# A nanobody against a helix and a strand of isoleucine–tRNA ligase

How does a binder hold a surface where greasy, polar and charged side chains lie close together? Covering hydrocarbon is favorable, but any polar group stripped of water needs a new partner. That is the problem posed by a helix and a neighboring strand in isoleucine–tRNA ligase from a Clostridiales bacterium.

Target sequence: MKLAVDGEILDVVKDYVLITISAKEGFTVAMENNLFVILETTLTQELLDEGYAREFISKVQQMRKNNGYEMMDRIKIFYDGDDEIAKAVNIYMDYIMKETLADALERTGDDSFEKQDLNGHDTGMKLEKL

Starting nanobody: EVQLVESGGGLVEAGGSLRLSCVASGLIDDLNLMAWFRQVPGQEREFVSHINVKYDTTYYADSVKGRFTISRDNAKNAMYLQMNELKPDDTAVYYCAAKDPGYVQSPKAEYYDFWGQGTQVTVSS

The two are predicted to dock like this:
């Protein structure tokens, strides 16, 4: 097998090398039966942020039900999330507030908040009925 | 206390552009959310756009998405609203608003503590 590296050609025998395959950022490598498949799997930041927003909405809706809130109750949402969650919440604020009947979102920290998992991001959450 | 002064309003033909400015002064170190609202006489103030200074994330009312762009210049303590493709329905007094502490996010006017005096934008057909 001949391999060109930095303008040099190498004659490589399979048994003498550890072959490490890694994807360039924005691509994924899959290997099966000595076949390599390279896929462009870059999720746009917009899609990632939308996913966080949908999870946020889902958890708030569960908390509304668990707290016995009425269907049309307006709320204020408090959350203790990391910067990635906070960015998504800022971008999708209208969507979140419309879907949850929230008048405001406040990022704050409190160990007493109910712990939620938002697509792998631990987030404390609390609702206040208005 | 924070003081906000708007400028850049005026008369423009439909389809035209204007750029509004809001300069903040006073105890501004903790501002984290700044917004534009607009008001037609006899109506309540309508949310237009806000920018979170910490994350540089922006949010727009549906009526202005794609036409208006909010931005900030931290060195000048200024916020801007670039208004393109203006329509007669955009005619209003435009207000700059700010919230301190800035971690609260809301399109509702009641959550903003500081307000400018407003600048008139008139769009003729």
């Amino acid at each position: 097998m001949k391999l060109a590296v930095d303008g040099e050609i190498l004659d490589v025998v399979k048994d003498y090398v550890l072959i490490t395959i890694s994807a360039k950022e924005g691509f994924t490598v899959a290997m099966e039966n000595n076949l390599f498949v390279i896929l462009e799997t870059t999720l746009t930041q917009e899609l990632l942020d939308e996913g966080y927003a949908r999870e946020f909405i889902s958890k708030v809706q569960q908390m509304r039900k668990n707290n016995g809130y009425e269907m049309m109750d307006r709320i204020k949402i408090f959350y203790d999330g990391d910067d990635e969650i906070a960015k998504a919440v800022n971008i999708y604020m209208d969507y979140i507030m419309k879907e949850t009947l929230a008048d405001a979102l406040e990022r704050t920290g409190d160990d007493s908040f109910e712990k939620q998992d938002l697509n792998g991001h631990d987030t404390g959450m609390k609702l206040e009925k208005l | 206390e924070v003081q906000l002064v708007e400028s850049g309003g005026g008369l423009v033909e439909a389809g035209g552009s204007l750029r509004l400015s809001c300069v903040a002064s006073g105890l501004i170190d903790d501002l984290n959310l700044m917004a534009w609202f607009r008001q037609v006489p006899g109506q309540e103030r309508e949310f237009v756009s806000h920018i979170n200074v910490k994350y540089d994330t922006t949010y727009y009312a549906d009526s202005v998405k794609g036409r208006f762009t909010i931005s900030r210049d931290n060195a000048k303590n200024a916020m801007y609203l670039q208004m393109n493709e203006l329509k007669p329905d955009d005619t209003a007094v435009y207000y700059c608003a700010a919230k301190d502490p800035g971690y609260v996010q809301s399109p509702k006017a009641e959550y903003y503590d500081f307000w400018g005096q407003g600048t008139q934008v008139t769009v003729s057909s």

All structures and binding effects here are model predictions, and experiments might show otherwise. Numbering is sequential along each chain, and residues are the nanobody's unless marked as the target's. Each mutant is made from, and compared with, the reference: the best design so far.

## The helix face and the strand edge

Problem: Tyr59 in CDR2 lies against target Met93 and Asp94, hydrogen-bonding to the latter. In CDR3, Tyr103 pairs its backbone with target Arg107, and Pro107 touches target Met97. What does Y59N+Y103G+P107K do?

Solution: Computed binding goes down, and no reliable pose emerges. Lost aromatic packing or a floppier CDR3 could be responsible, but the substitutions cannot be separated.

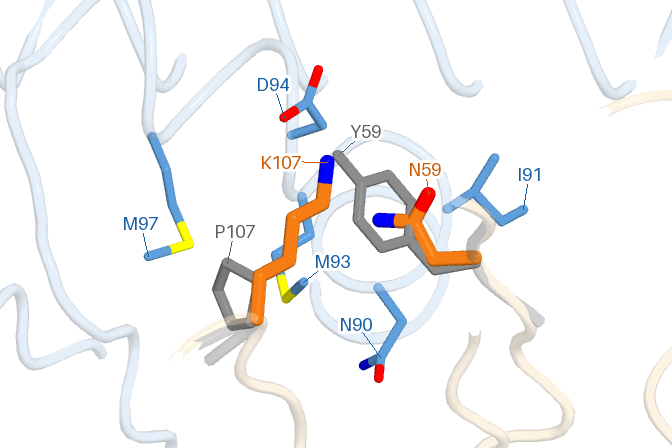
Y59N and P107K, overlaid on the reference pose near target Met93, Asp94 and Met97, with old side chains gray, new ones orange and target residues blue. Only one of the repeated predictions is pictured each time, with dashes for its possible hydrogen bonds; the text counts only contacts that most of the models share.

Problem: Thr57 in CDR2 rests on target Asn90 and Ile91. How does the greasier T57L fare?

Solution: It is predicted to be harmless, with no real gain. Leu57 touches only target Asn90. Tyr55 gains packing on target Arg107, while Asn52 loses its contact and Tyr103 its backbone bond. Lys54 leaves the like-charged target Arg107, so gains and losses may cancel.

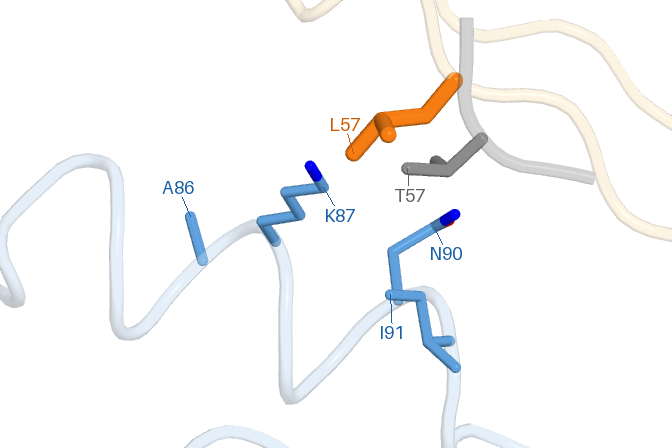
T57L beside target Asn90 and Ile91.

Problem: Val104 in CDR3 leans on target Glu106, in the strand. What follows from V104L, one carbon larger?

Solution: The substitution is predicted to weaken binding, and the pose becomes uncertain. Valine branches at its beta carbon, which favors an extended backbone. Leucine branches farther out and may support strand pairing less well.

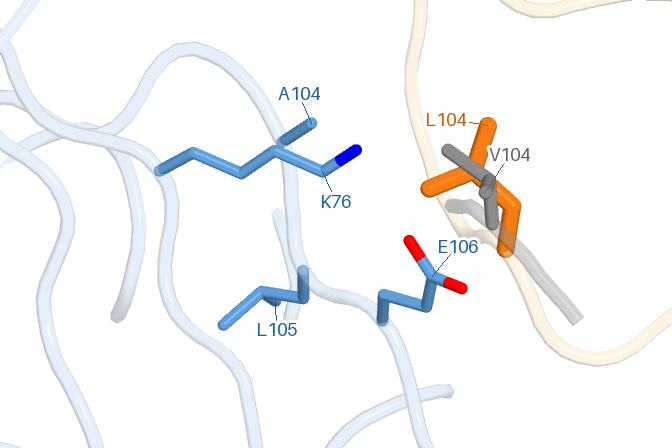
V104L near target Ala104 and Glu106.

Problem: What if the same valine, packed on target Glu106, becomes a broad aromatic through V104W?

Solution: This is predicted to impair binding, with no dependable pose. Tryptophan also lacks the beta branch, and its rings may be too bulky here.

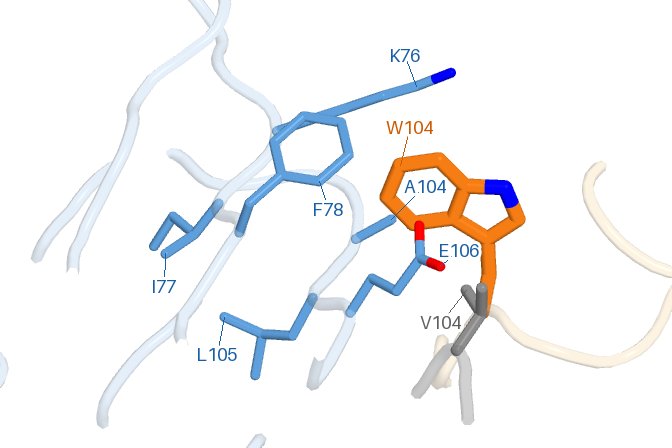
V104W near target Lys76, Phe78 and Glu106.

## Charged and polar contacts of CDR2 and CDR3

Problem: Lys54 in CDR2 sits near the like-charged target Arg107. Lys108 in CDR3 is near target Arg74 but also packs and forms a salt bridge with target Asp103. What is the balance for K54R+K108F?

Solution: The pair is predicted to destabilize the complex, leaving its geometry unresolved. Arginine keeps the positive charge at 54, and phenylalanine cannot form a salt bridge, which may outweigh any relief from repulsion.

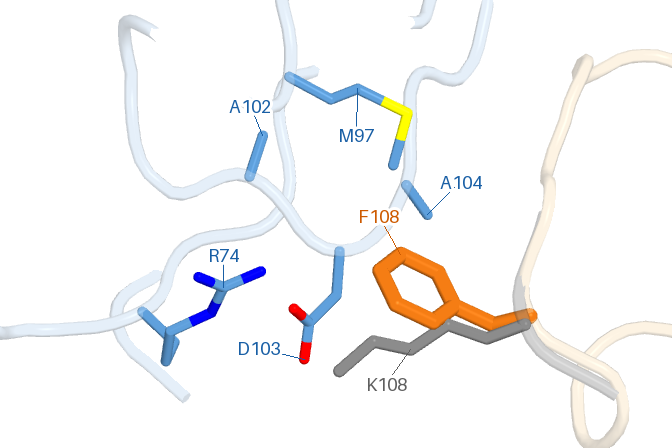
K108F, overlaid on the reference pose near target Arg74 and Asp103.

Problem: Thr57 touches target Asn90 and Ile91, and Tyr59 hydrogen-bonds to target Asp94. Gln105 in CDR3 hydrogen-bonds to target Asn90, packs on target Met93 and pairs backbones with target Leu105. How does T57D+Y59F+Q105K compare?

Solution: It is predicted to be harmful, and the mutant finds no convincing placement. Two new charges may be costly to bury, and Phe59 lacks the bonding hydroxyl.

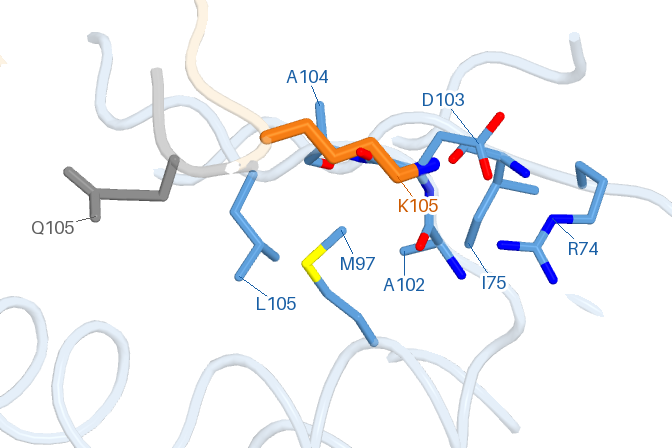
Q105K, overlaid on the reference pose near target Met97, Asp103 and Leu105.

Problem: In CDR2, His50 covers target Met93 and Asn52 touches target Asn90. What comes of H50L+N52S?

Solution: Computed binding falls, without a trustworthy pose. Leucine might seem a natural partner for methionine, but losing the flat ring, or serine's shorter reach, could spoil the fit.

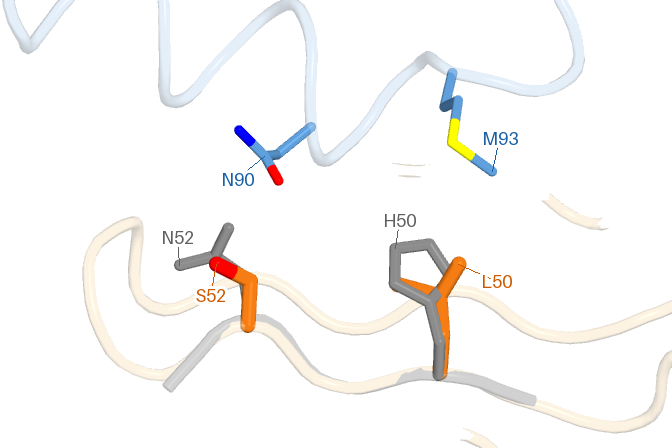
H50L and N52S, overlaid on the reference pose near target Asn90 and Met93.

Problem: Tyr103 holds target Arg107 through a backbone hydrogen bond alone. Does Y103E change anything?

Solution: It is predicted to strengthen binding and becomes the reference. Glu103 keeps the backbone bond, packs against the arginine and forms a salt bridge with it. Complementary charge probably explains the gain.

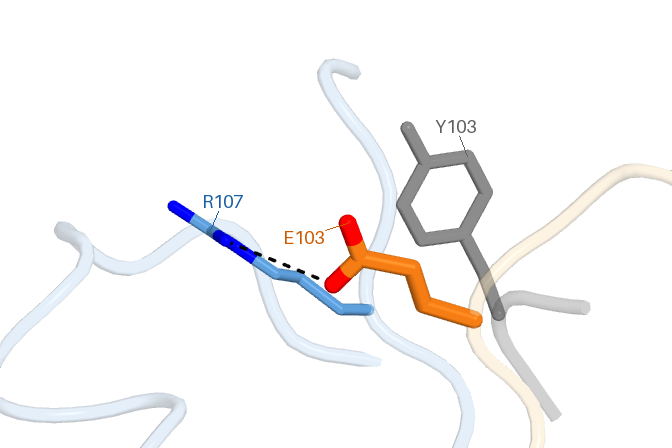
Y103E beside target Arg107.

## Between the helix and the strand

Problem: Thr57 touches target Asn90 and Ile91, and Val104 touches target Glu106. Gln105 lies on target Asn90 and Met93, hydrogen-bonding to the former. What happens with T57N+V104I+Q105L?

Solution: Computed binding goes up, and all three substitutions enter the reference. Asn57 adds a hydrogen bond to the backbone of target Asn90, and Ile104, still beta-branched, also reaches target Ala104. Leu105 keeps the backbone pairing and adds packing on target Val89, while Asn52 now hydrogen-bonds to target Asn90. Hydrophobic and polar tasks seem better divided, though no one substitution can claim the credit.

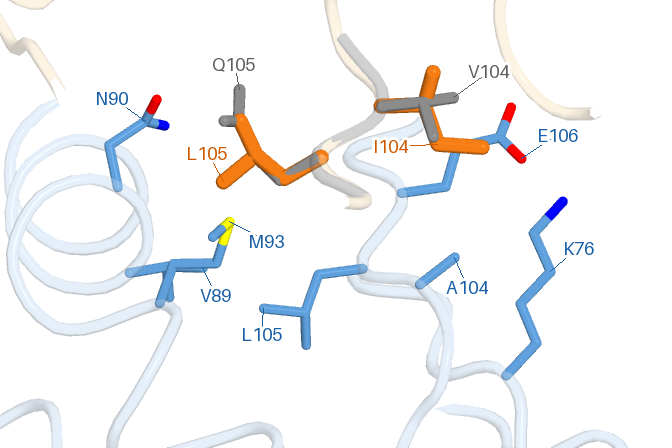
Q105L and V104I among target Val89, Asn90, Met93, Ala104 and Glu106.

Problem: Ile28 in CDR1 has no lasting target contact, whereas Leu105 packs on target Val89, Asn90 and Met93. What does I28T+L105Y bring?

Solution: It is predicted to weaken binding greatly. Thr28 is likewise out of contact. Tyr105 keeps the backbone pairing but packs only on target Met93, and Asn57 loses target Ile91. Suspicion falls on the tyrosine.

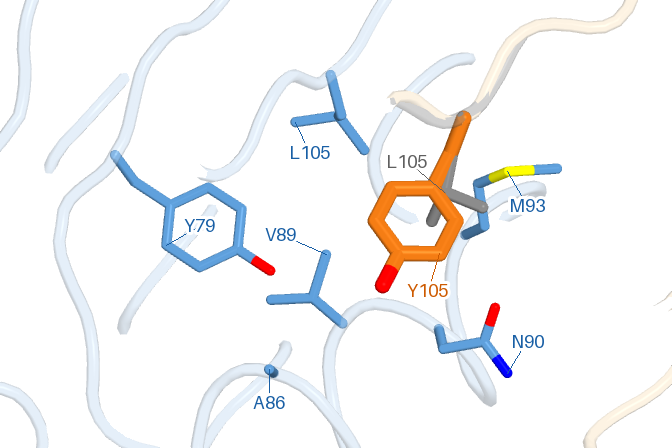
L105Y near target Val89, Asn90 and Met93.

Problem: With Leu105 against target Val89, Asn90 and Met93, and Pro107 against target Met97, how does L105Y+P107R perform?

Solution: Computed binding drops sharply. Arg107 forms a salt bridge with target Asp94, but Tyr105 again packs only on target Met93. Asn57 loses target Ile91 and Tyr59 loses target Met93. The new ion pair apparently cannot make up for the lost packing.

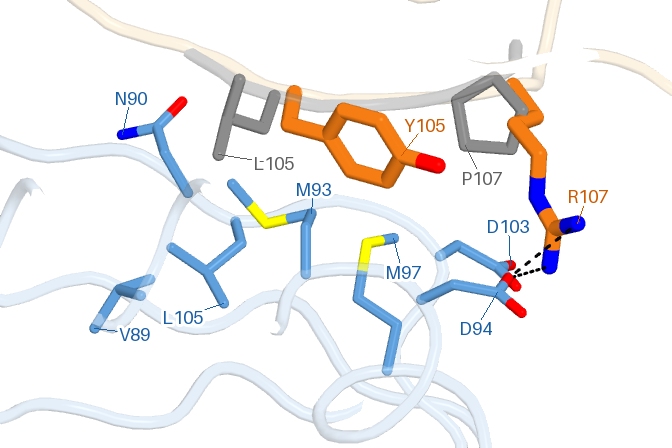
L105Y and P107R near target Val89, Met93, Asp94 and Met97.

Problem: Asn57 bonds to the backbone of target Asn90 and touches target Ile91, while Leu105 covers target Val89, Asn90 and Met93. What about N57S+L105Y?

Solution: The pair is predicted to be very harmful. Ser57 only grazes target Asn90, and framework Lys65 comes near the like-charged target Lys98. Tyr105 hydrogen-bonds to target Asn90 and packs on it and target Met93, yet still misses target Val89.

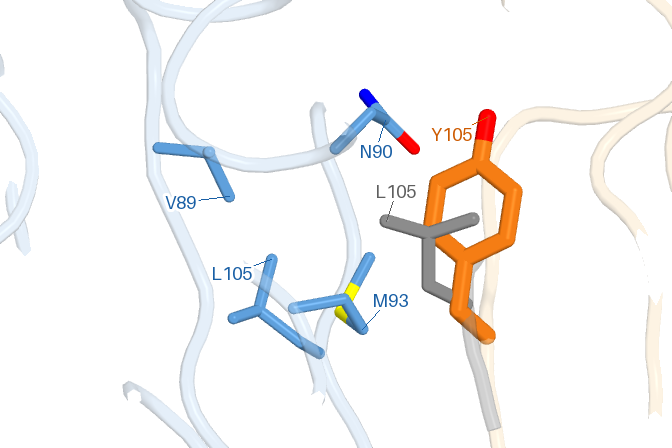
L105Y with target Val89, Asn90, Met93 and Leu105.

Problem: What does L105Y do alone, replacing the leucine on target Val89, Asn90 and Met93?

Solution: It is predicted to impair binding severely, so it needs no companion to cause a large loss. Tyr105 retains its other contacts but loses target Val89, as in every mutant carrying it, and Tyr59 slips off target Met93. The long, flat ring probably cannot settle where leucine does.

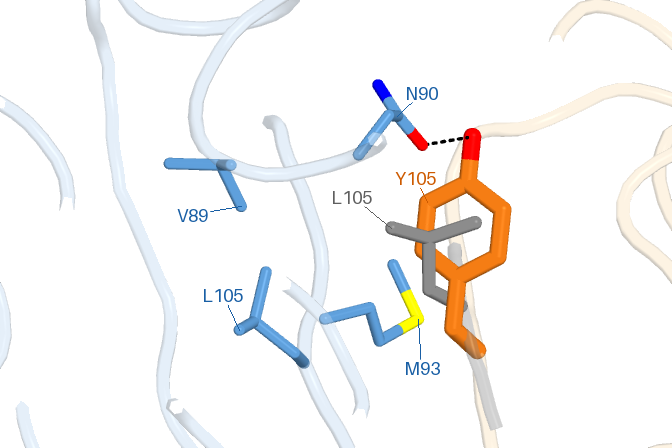
L105Y alone, beside target Val89, Asn90 and Met93.

## Around target Asn90, Met93 and Asp94

Problem: Asn52 hydrogen-bonds to target Asn90, and Tyr111 in CDR3 rests on target Ala104. What is the effect of N52Y+Y111K?

Solution: It is predicted to destabilize the complex greatly, and no credible pose remains. A ring may crowd the amide's place, while lysine may cover the alanine poorly.

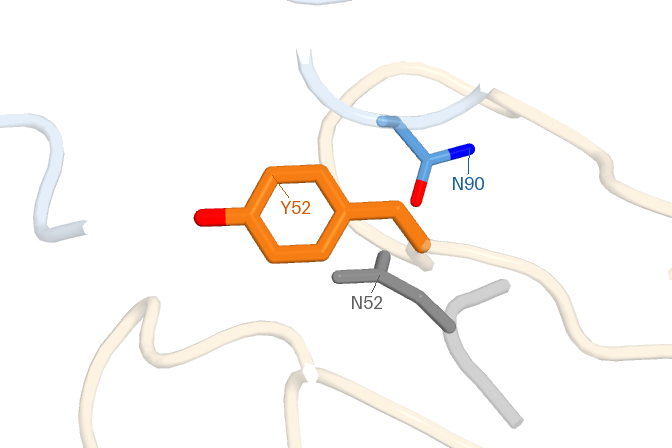
N52Y beside target Asn90.

Problem: His50 touches target Met93, and Asn57 bonds to the backbone of target Asn90. Leu105 packs on the helix and pairs backbones with target Leu105. Where does H50Y+N57Y+L105P lead?

Solution: Computed binding falls steeply, and the pose is undetermined. Proline has no backbone NH to donate and may break the strand pairing, though the two tyrosines could also crowd the helix.

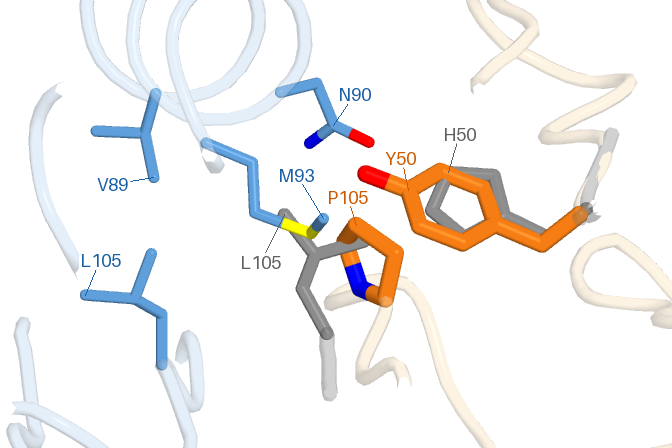
L105P and H50Y, overlaid on the reference pose near target Val89, Met93 and Leu105.

Problem: Tyr59 packs on target Met93 and hydrogen-bonds to target Asp94, and Leu105 contacts target Val89, Asn90 and Met93. How does Y59F+L105D fare?

Solution: A large loss of binding is predicted, with no settled pose. Aspartate would put a charge against hydrophobic side chains, and the missing hydroxyl at 59 may add to the cost.

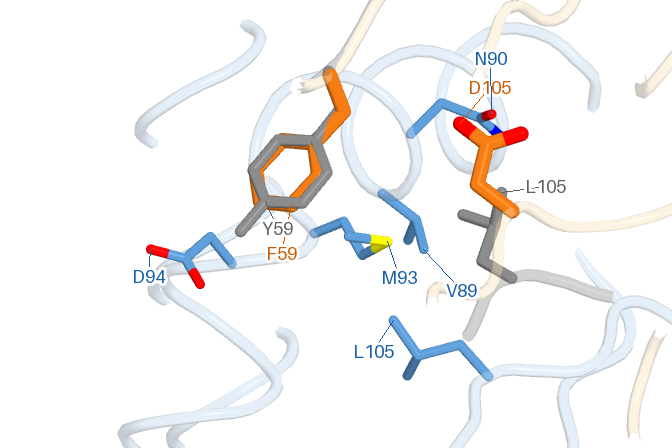
L105D and Y59F, overlaid on the reference pose near target Val89, Met93 and Asp94.

Problem: Ile104 touches target Ala104 and Glu106, and Pro107 touches target Met97. What results from I104V+P107N?

Solution: The pair is predicted to improve binding and becomes the reference. Val104 touches only target Glu106, while Asn107 trades the methionine contact for a hydrogen bond to target Asp94. His50 also bonds to that aspartate, and Leu33 in CDR1 reaches target Met93. Tyr55 gains target Ile91 but loses target Ala86 and its bond to target Arg107, from which Lys54 also withdraws. Better pairing of the aspartate is a plausible cause, though neither substitution is tested alone.

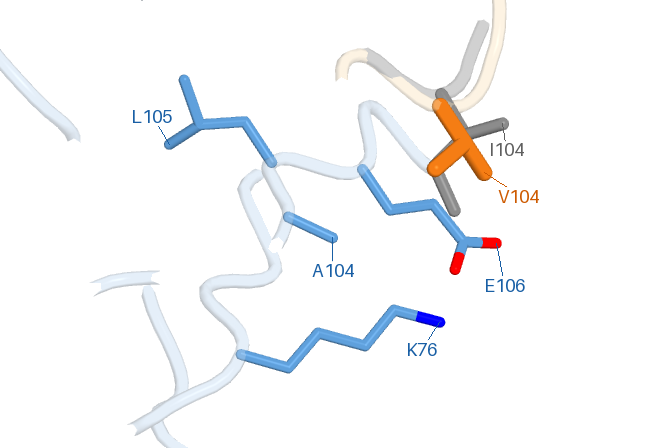
I104V near target Ala104 and Glu106.

## What this target wants

The best design carries T57N+Y103E+Q105L+P107N. Its predicted binding is far better than that of the starting nanobody, and its interface is modelled with confidence.

Final nanobody: EVQLVESGGGLVEAGGSLRLSCVASGLIDDLNLMAWFRQVPGQEREFVSHINVKYDNTYYADSVKGRFTISRDNAKNAMYLQMNELKPDDTAVYYCAAKDPGEVLSNKAEYYDFWGQGTQVTVSS

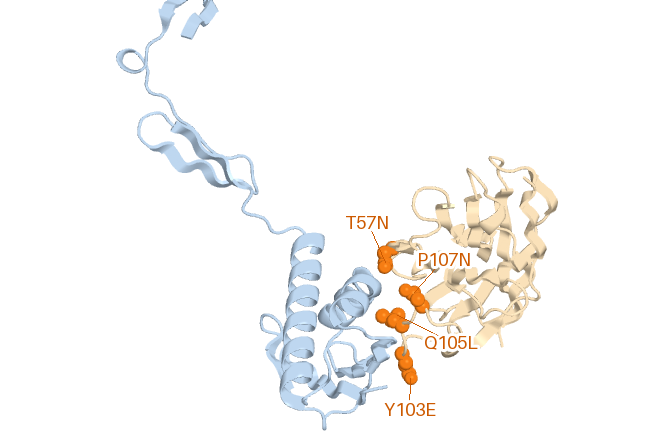
The final complex, with the target pale blue, the nanobody pale orange and side chains that differ from the start as orange spheres.

Along the target strand, the predictions favor backbone pairing from positions 103 and 105, with a beta-branched valine or isoleucine between them. Glutamate is favored at 103, beside target Arg107, although its salt bridge does not persist in the final model. Position 105 is best served by leucine, which reaches target Val89 and Met93.

On the helix, the favored design offers small hydrogen-bonding groups: Asn52 and Asn57 for target Asn90, and His50 and Asn107 for target Asp94. Tyr55, Tyr59, Lys108 and Tyr111 supply the surrounding packing.

The predictions argue most directly against tyrosine at 105 and leucine or tryptophan at 104. Charge or proline at 105 also looks unfavorable, though only combined mutants test it.